# Side-chain swaps in a nanobody modelled against HpaR

Target, the homoprotocatechuate degradation operon regulator HpaR from Alphaproteobacteria: MSQTDRSHQPDRPAQPPIRRTSRSLPISLLRARETVMGPIREMLAESGINEQKWRVLRVLDEEGPMEQTALARRACLLLSSLTRILKTMEGEGLLLRTPDRADRRKSIVSVTEKGRNLIHTHLPQAEQIFQRLQARYGVEKMERLLDLLEELHGFDP

Starting nanobody: QVQLQESGGGSVQAGGSLRLSCVASGSIESFFRVDWYRQAPGKQRELVAGINEGGGTSYGDFVKGRFTISRDNAKNTVYLQMDSLKPEDTAVYYCAAVESGYLFFFKLYWGHGTQVTVSS

Here is the predicted structure of the unmutated complex.
């Protein structure tokens, strides 16, 4: 006596096999991210910067100076990765690190004019990449996706 | 939706000056930055100058102190004062307002552009 009968739909024409990997949330997010970021990485590589440096500069440019641990969270980077990247970027003159006046054990990171100009020099090209993605994917579909991603980000599992 | 309109372009002789204006239909205080870009025929747009919400400014390397960006929030306007103009400055000049909140992507609101022509 069987208590489950959900292995197949017997009365319908055969459907294509279900792709379980394509329905995995972590894998789906990874694949979608790679699709979106590919053209951005190509743009950045032509100018000698990488995605991680771009993220750091974008956060500092938009949100202003902040403590290093907060910057890691806002740029979606592991703190250990950020520490290495900041040393390189400071040597390149793209940002500065200074001690926090209230707690000298903390470092405040701020973008320089050179770092800000690096971002804004690329903004027109980055916008064209986004506009092409949005137009081909669909504006309304993109906005629904962004809403769902914001909801998921705020989710407390 | 914000709309931007540039004005103040025209033709001048080398060494002359022009003042460009960018007037917004919505409040420019809602954008963290307004930039001026320029585009010569067959070239990509390049950053000329930018001004943050708090008034901090930055300039492209080729400017070398010749241009000054400023803003008047009461008139909802950003200005680009261009002095010591050179024939190489000939281009269409665009203002762009930069919307915040996009870590990897961002949205720019572009004006229609204003032509600047500098004769030798």
């Amino acid at each position: 006596m069987s208590q489950t009968d959900r292995s197949h739909q017997p009365d319908r024409p055969a459907q294509p096999p279900i792709r379980r990997t394509s329905r995995s949330l972590p894998i789906s997010l990874l694949r979608a991210r790679e699709t979106v970021m590919g053209p951005i990485r190509e743009m950045l590589a032509e100018s000698g910067i990488n995605e991680q440096k771009w993220r750091v500069l974008r956060v500092l440019d938009e949100e202003g100076p902040m403590e290093q641990t907060a910057l890691a969270r806002r740029a979606c980077l592991l703190l250990s990765s950020l520490t290495r990247i900041l040393k390189t970027m400071e040597g390149e003159g793209l940002l500065l690190r200074t001690p926090d006046r209230a707690d000298r054990r903390k470092s405040i990171v701020s973008v320089t004019e050179k770092g800000r100009n690096l971002i804004h020099t690329h903004l027109p090209q980055a916008e064209q990449i986004f506009q092409r993605l949005q137009a081909r994917y669909g504006v309304e579909k993109m906005e629904r996706l962004l809403d769902l991603l914001e909801e998921l980000h705020g989710f407390d599992p | 939706q914000v709309q931007l309109q540039e004005s103040g372009g025209g033709s001048v002789q080398a060494g002359g000056s022009l003042r460009l204006s960018c007037v917004a239909s919505g409040s420019i205080e809602s954008f963290f930055r307004v930039d001026w870009y320029r585009q010569a025929p067959g070239k990509q747009r390049e950053l000329v100058a930018g001004i943050n919400e708090g008034g901090g400014t930055s300039y492209g390397d080729f400017v070398k102190g010749r241009f000054t960006i400023s803003r008047d929030n009461a008139k909802n306007t950003v200005y680009l004062q261009m002095d010591s103009l050179k024939p190489e400055d000939t281009a269409v000049y665009y203002c762009a307002a930069v919307e915040s909140g996009y870590l990897f992507f961002f949205k720019l609101y572009w004006g229609h552009g204003t032509q600047v022509t500098v004769s030798s």

The site was helical. Nanobody CDR3 lay against a largely hydrophobic patch of the target (V36, M37, L123, A126, F130) bordered by charged residues, while CDR1, CDR2 and the framework gathered around target N117 and H120. Numbering is sequential along each chain, not by an antibody scheme.

All structures and outcomes came from prediction, and binding was never measured. Each variant was compared with the parent, the best design up to that point.

## F32Y and K107R

With F32Y in CDR1 and K107R in CDR3, predicted binding was stronger. Y32 kept the phenylalanine's packing against target D61, E62 and H120, and its added hydroxyl suited this polar surface, allowing a hydrogen bond to D61. Neither residue at 107 made steady contact. The swaps were not tested apart, and both passed into the parent.

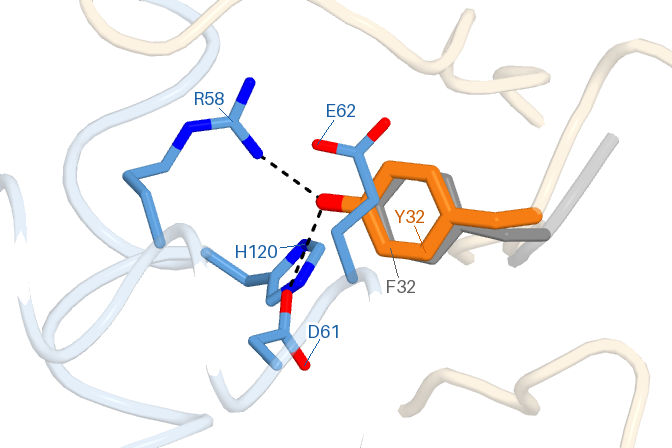
F32Y near target R58, D61, E62 and H120, with the old side chain gray, the new one orange and target residues blue. Throughout, dashed lines are the polar contacts of just the one model drawn; the description keeps to bonds found in a majority of the models.

## F106P

The CDR3 swap F106P strengthened the modelled interaction. The phenylalanine had rested on target W54, R58, L123 and A126; proline lay against L123, A126 and E127. Elsewhere, nanobody N52 gained a hydrogen bond to target D61, and nanobody V98 reached target H120. Proline restricts the backbone and may have settled the loop favorably. It was carried forward.

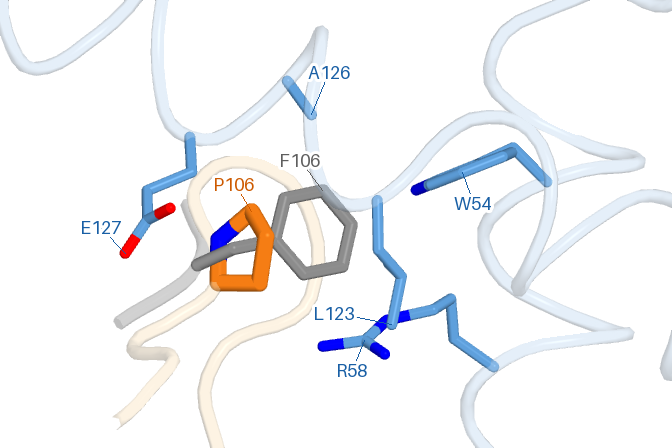
F106P with target W54, R58, L123, A126 and E127.

## L108F

Predicted binding fell sharply with L108F in CDR3. Leucine had packed against target L123 and E127, with a backbone hydrogen bond to E127. The variant could not be placed reliably on the target, leaving the cause uncertain. The parent was retained.

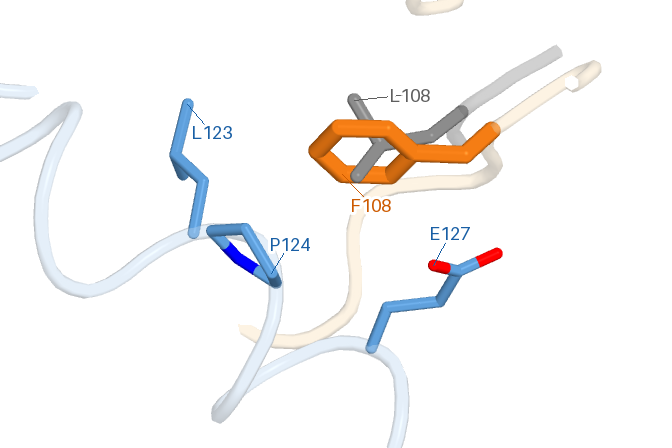
L108F with target L123, P124 and E127.

## Y32A

Y32A in CDR1 was expected to reduce affinity. In the parent, tyrosine hydrogen-bonded to target R58 and D61 and packed against D61 and E62, whereas alanine made no lasting contact. Nanobody N52 also lost its bonds to target D61, and nanobody V98 left target H120. A methyl group was probably too short to reach this surface, and Y32 stayed.

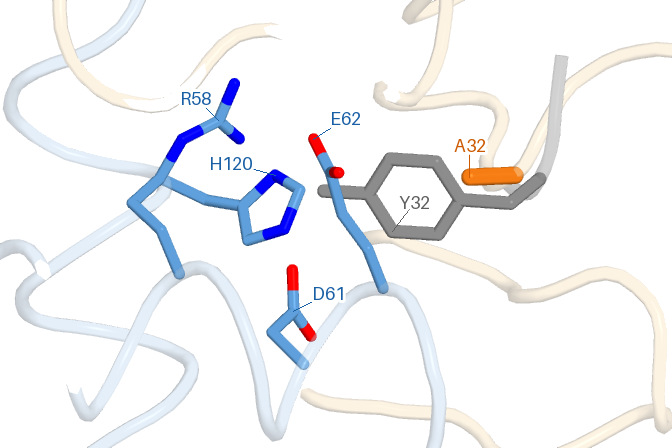
Y32A with target R58, D61, E62 and H120.

## L103Y

L103Y in CDR3 left predicted binding about the same. Both residues hydrogen-bonded through their backbone to target W54 and R58. Tyrosine traded leucine's packing on target R55 for R58, V59 and E62, and added hydrogen bonds to E63 and R74. The extra contacts brought no evident benefit, and the swap was not adopted.

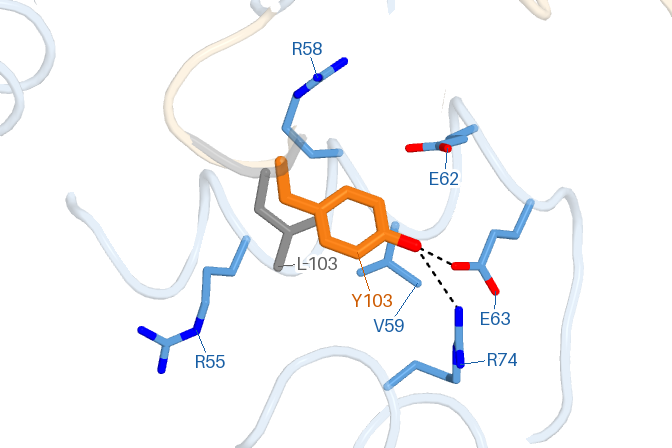
L103Y with target R55, R58, V59, E62, E63 and R74.

## L108S

The modelled interaction was much weaker with L108S in CDR3. Small, polar serine offers little to replace leucine's packing on target L123 and E127, but the pose was too uncertain to confirm that explanation. Leucine was kept.

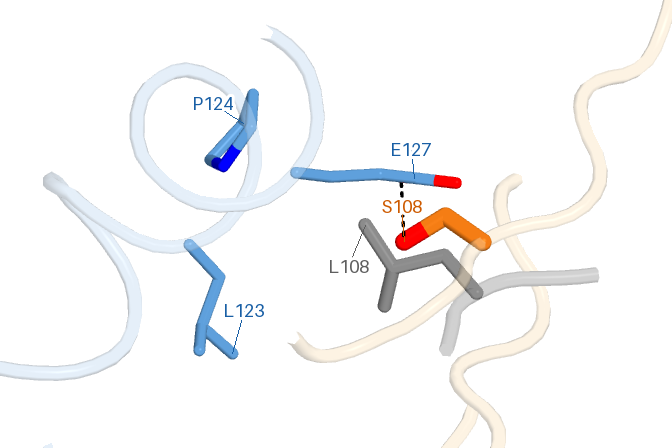
L108S with target L123, P124 and E127.

## Y59H

Expected affinity hardly moved with Y59H in CDR2. The tyrosine's backbone had hydrogen-bonded to target E113 and N117, which histidine only grazed. Those bonds may have contributed little. The parent was unchanged.

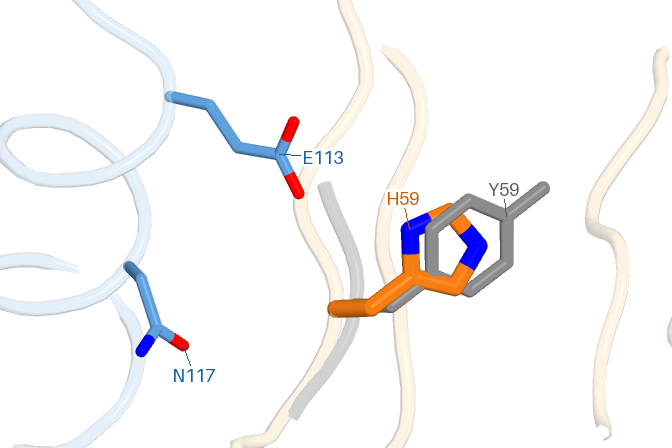
Y59H with target E113 and N117.

## L103R

The CDR3 swap L103R made no clear difference to predicted binding. Arginine only brushed target R58, losing leucine's backbone bonds to W54 and R58 and its packing on R55. Nanobody N52 also let go of target D61. The contacts did not explain why these losses were tolerated, and L103 remained.

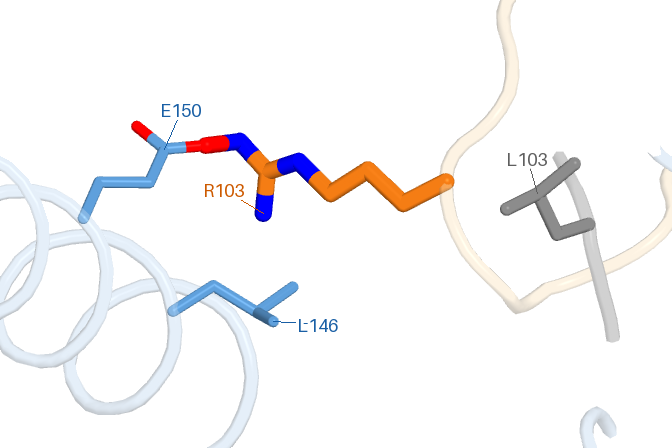
L103R with target L146 and E150, the old binder laid onto the new pose.

## G101Y

G101Y in CDR3 was expected to reduce affinity greatly. Glycine's backbone had hydrogen-bonded to target E62, while tyrosine made only marginal contact with target R58. Nanobody S100 picked up a bond to E62, but an N52 bond to target D61 and the packing of V98 on target H120 disappeared. The loop may need glycine's small size or backbone freedom here, and the swap was dropped.

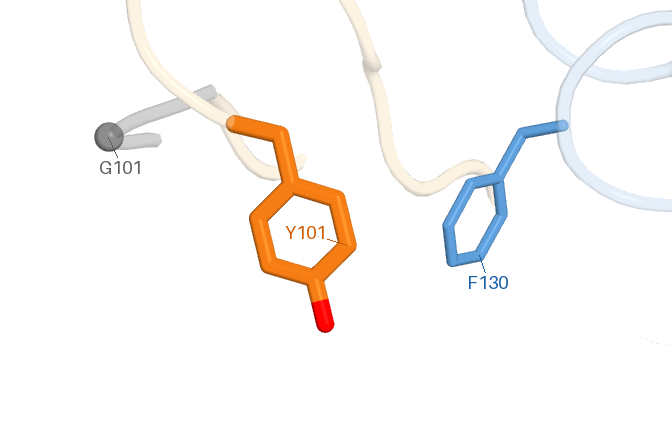
G101Y with target F130, the old binder laid onto the new pose.

## F105W

Predicted binding held roughly steady with F105W in CDR3. Phenylalanine had contacted target V36, I40 and F130; tryptophan contacted F130 and L133, and nanobody Y32 lost its bond to target R58. One set of hydrophobic contacts apparently substituted for another. The parent kept F105.

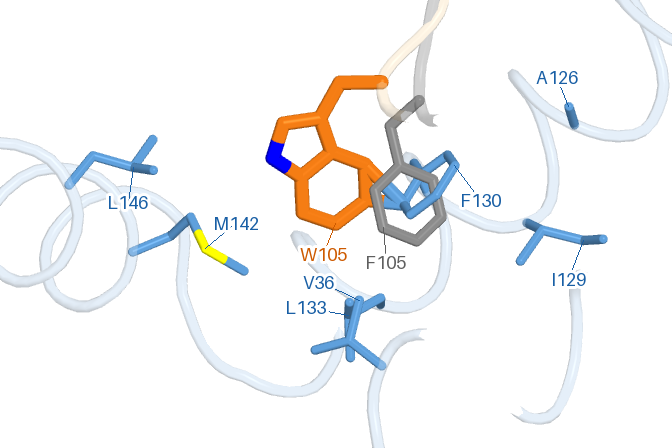
F105W with target V36, A126, I129, F130, L133, M142 and L146.

## Y102G

Y102G in CDR3 was expected to enhance affinity. The tyrosine's only steady contact had been a backbone hydrogen bond to target R58, which glycine scarcely reached. Nanobody F104, however, gained packing on target I40. Removing the ring may have let the loop seat that neighbor better. This variant became the parent.

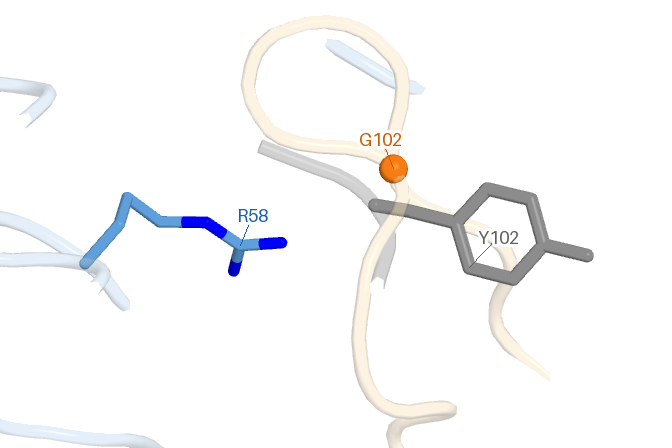
Y102G with target R58.

## N52Y and S58K

Together, the CDR2 swaps N52Y and S58K weakened the modelled interaction substantially. Y52 still hydrogen-bonded to target D61 and packed against it, but lacked asparagine's bond to its backbone. K58 kept serine's contacts with target E113 and N117, adding a salt bridge to E113 and packing on H120.

Although nanobody F104 also gained contacts, nanobody D35 lost its hydrogen bond and packing with target H120. The larger side chains may have disturbed that region, but neither was tested alone. Both were discarded.

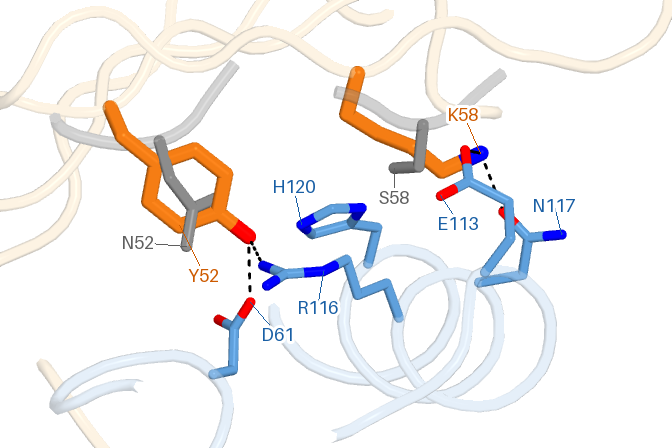
N52Y and S58K with target D61, E113, R116, N117 and H120.

## F104P and F105V

F104P and F105V in CDR3 produced little change in predicted binding. F104 had packed against target M37, I40, E51, W54 and R55. Proline kept only the M37 packing, but took over the backbone bonds to W54 and R58 from nanobody L103. V105 retained target I40 and F130 and exchanged V36 for A126. The loop seemed to adapt to smaller nonpolar residues, and the parent stood.

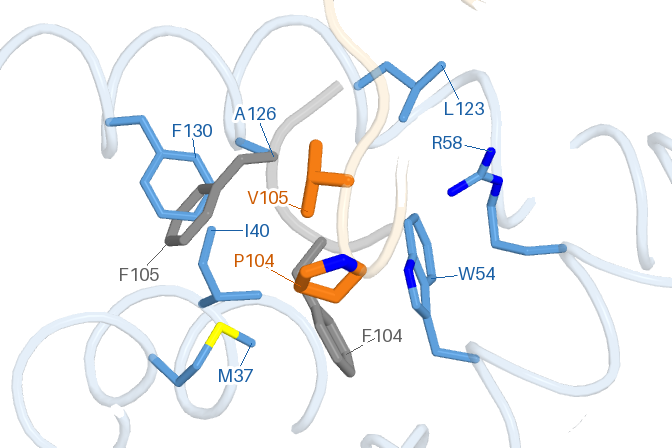
F104P and F105V with target M37, I40, W54, R58, L123, A126 and F130.

## L108F alongside G102

In the parent carrying G102, L108F again made predicted binding far weaker. Phenylalanine kept leucine's contacts with target L123 and E127 and added P124, while nanobody R33 gained a salt bridge to target D61. However, framework Y37 lost its bond to the backbone of target H120, and framework L47 left target N117. The bulkier ring may have shifted the nanobody on the site. L108 was retained.

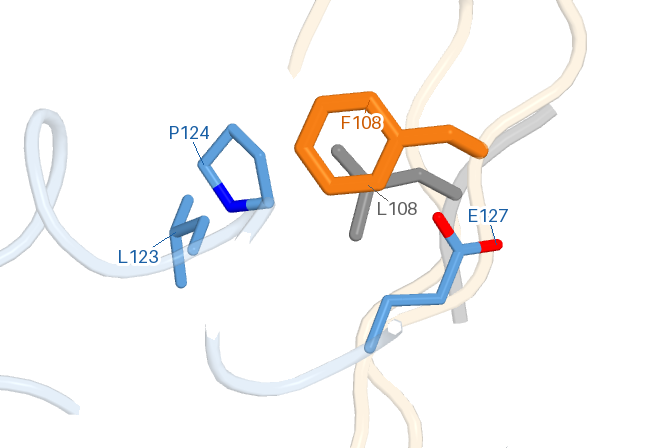
L108F with target L123, P124 and E127.

## F104V and R107W

The CDR3 pair F104V and R107W was expected to lower affinity markedly. Valine kept target M37 and I40 and made a backbone bond to W54, but lost the ring's packing on E51, W54 and R55. R107 had skimmed target E127, and tryptophan found no steady partner. Nanobody N52 also lost its bonds to target D61. The loss could not be assigned to either swap, and neither was kept.

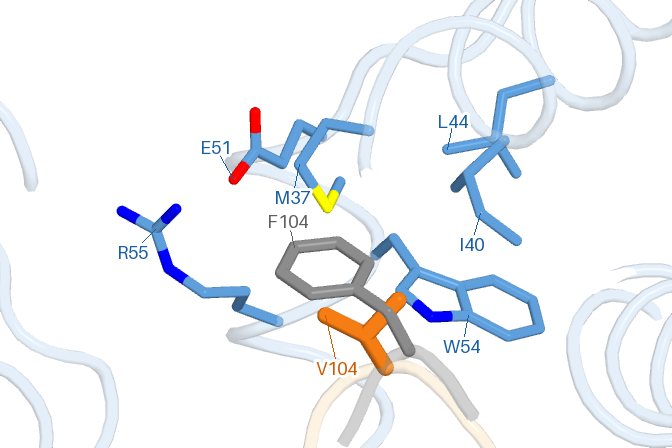
F104V with target M37, I40, L44, E51, W54 and R55.

## What the predictions favor

The best design carried F32Y, Y102G, F106P and K107R. Its interface was modelled with confidence, and its predicted binding was far stronger than that of the starting nanobody.

Final nanobody: QVQLQESGGGSVQAGGSLRLSCVASGSIESFYRVDWYRQAPGKQRELVAGINEGGGTSYGDFVKGRFTISRDNAKNTVYLQMDSLKPEDTAVYYCAAVESGGLFFPRLYWGHGTQVTVSS

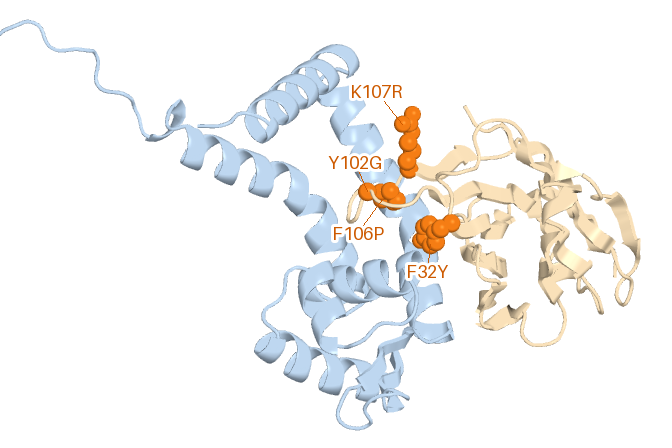
The final complex, with the target pale blue, the nanobody pale orange and side chains that differ from the start as orange spheres.

The predictions favored a CDR3 with glycine at 101 and 102, proline at 106 and leucine at 108, the last two lying against target L123 and E127. Nonpolar residues at 104 and 105 covered target M37, I40 and F130, with some latitude in size. Positions 59 and 103 tolerated the swaps tried.

On the polar side, the models favored tyrosine at 32 beside target D61 and E62, with nanobody N52 also bonding to D61. Nanobody R33, D35 and Y37 hydrogen-bonded to target H120 and, with L47 and W110, supported the interface, though none of these was varied.

The predictions argued against alanine at 32, tyrosine at 101, phenylalanine or serine at 108, and the pairs N52Y with S58K and F104V with R107W. New contacts alone did not ensure stronger modelled binding, particularly when those around target H120 were lost.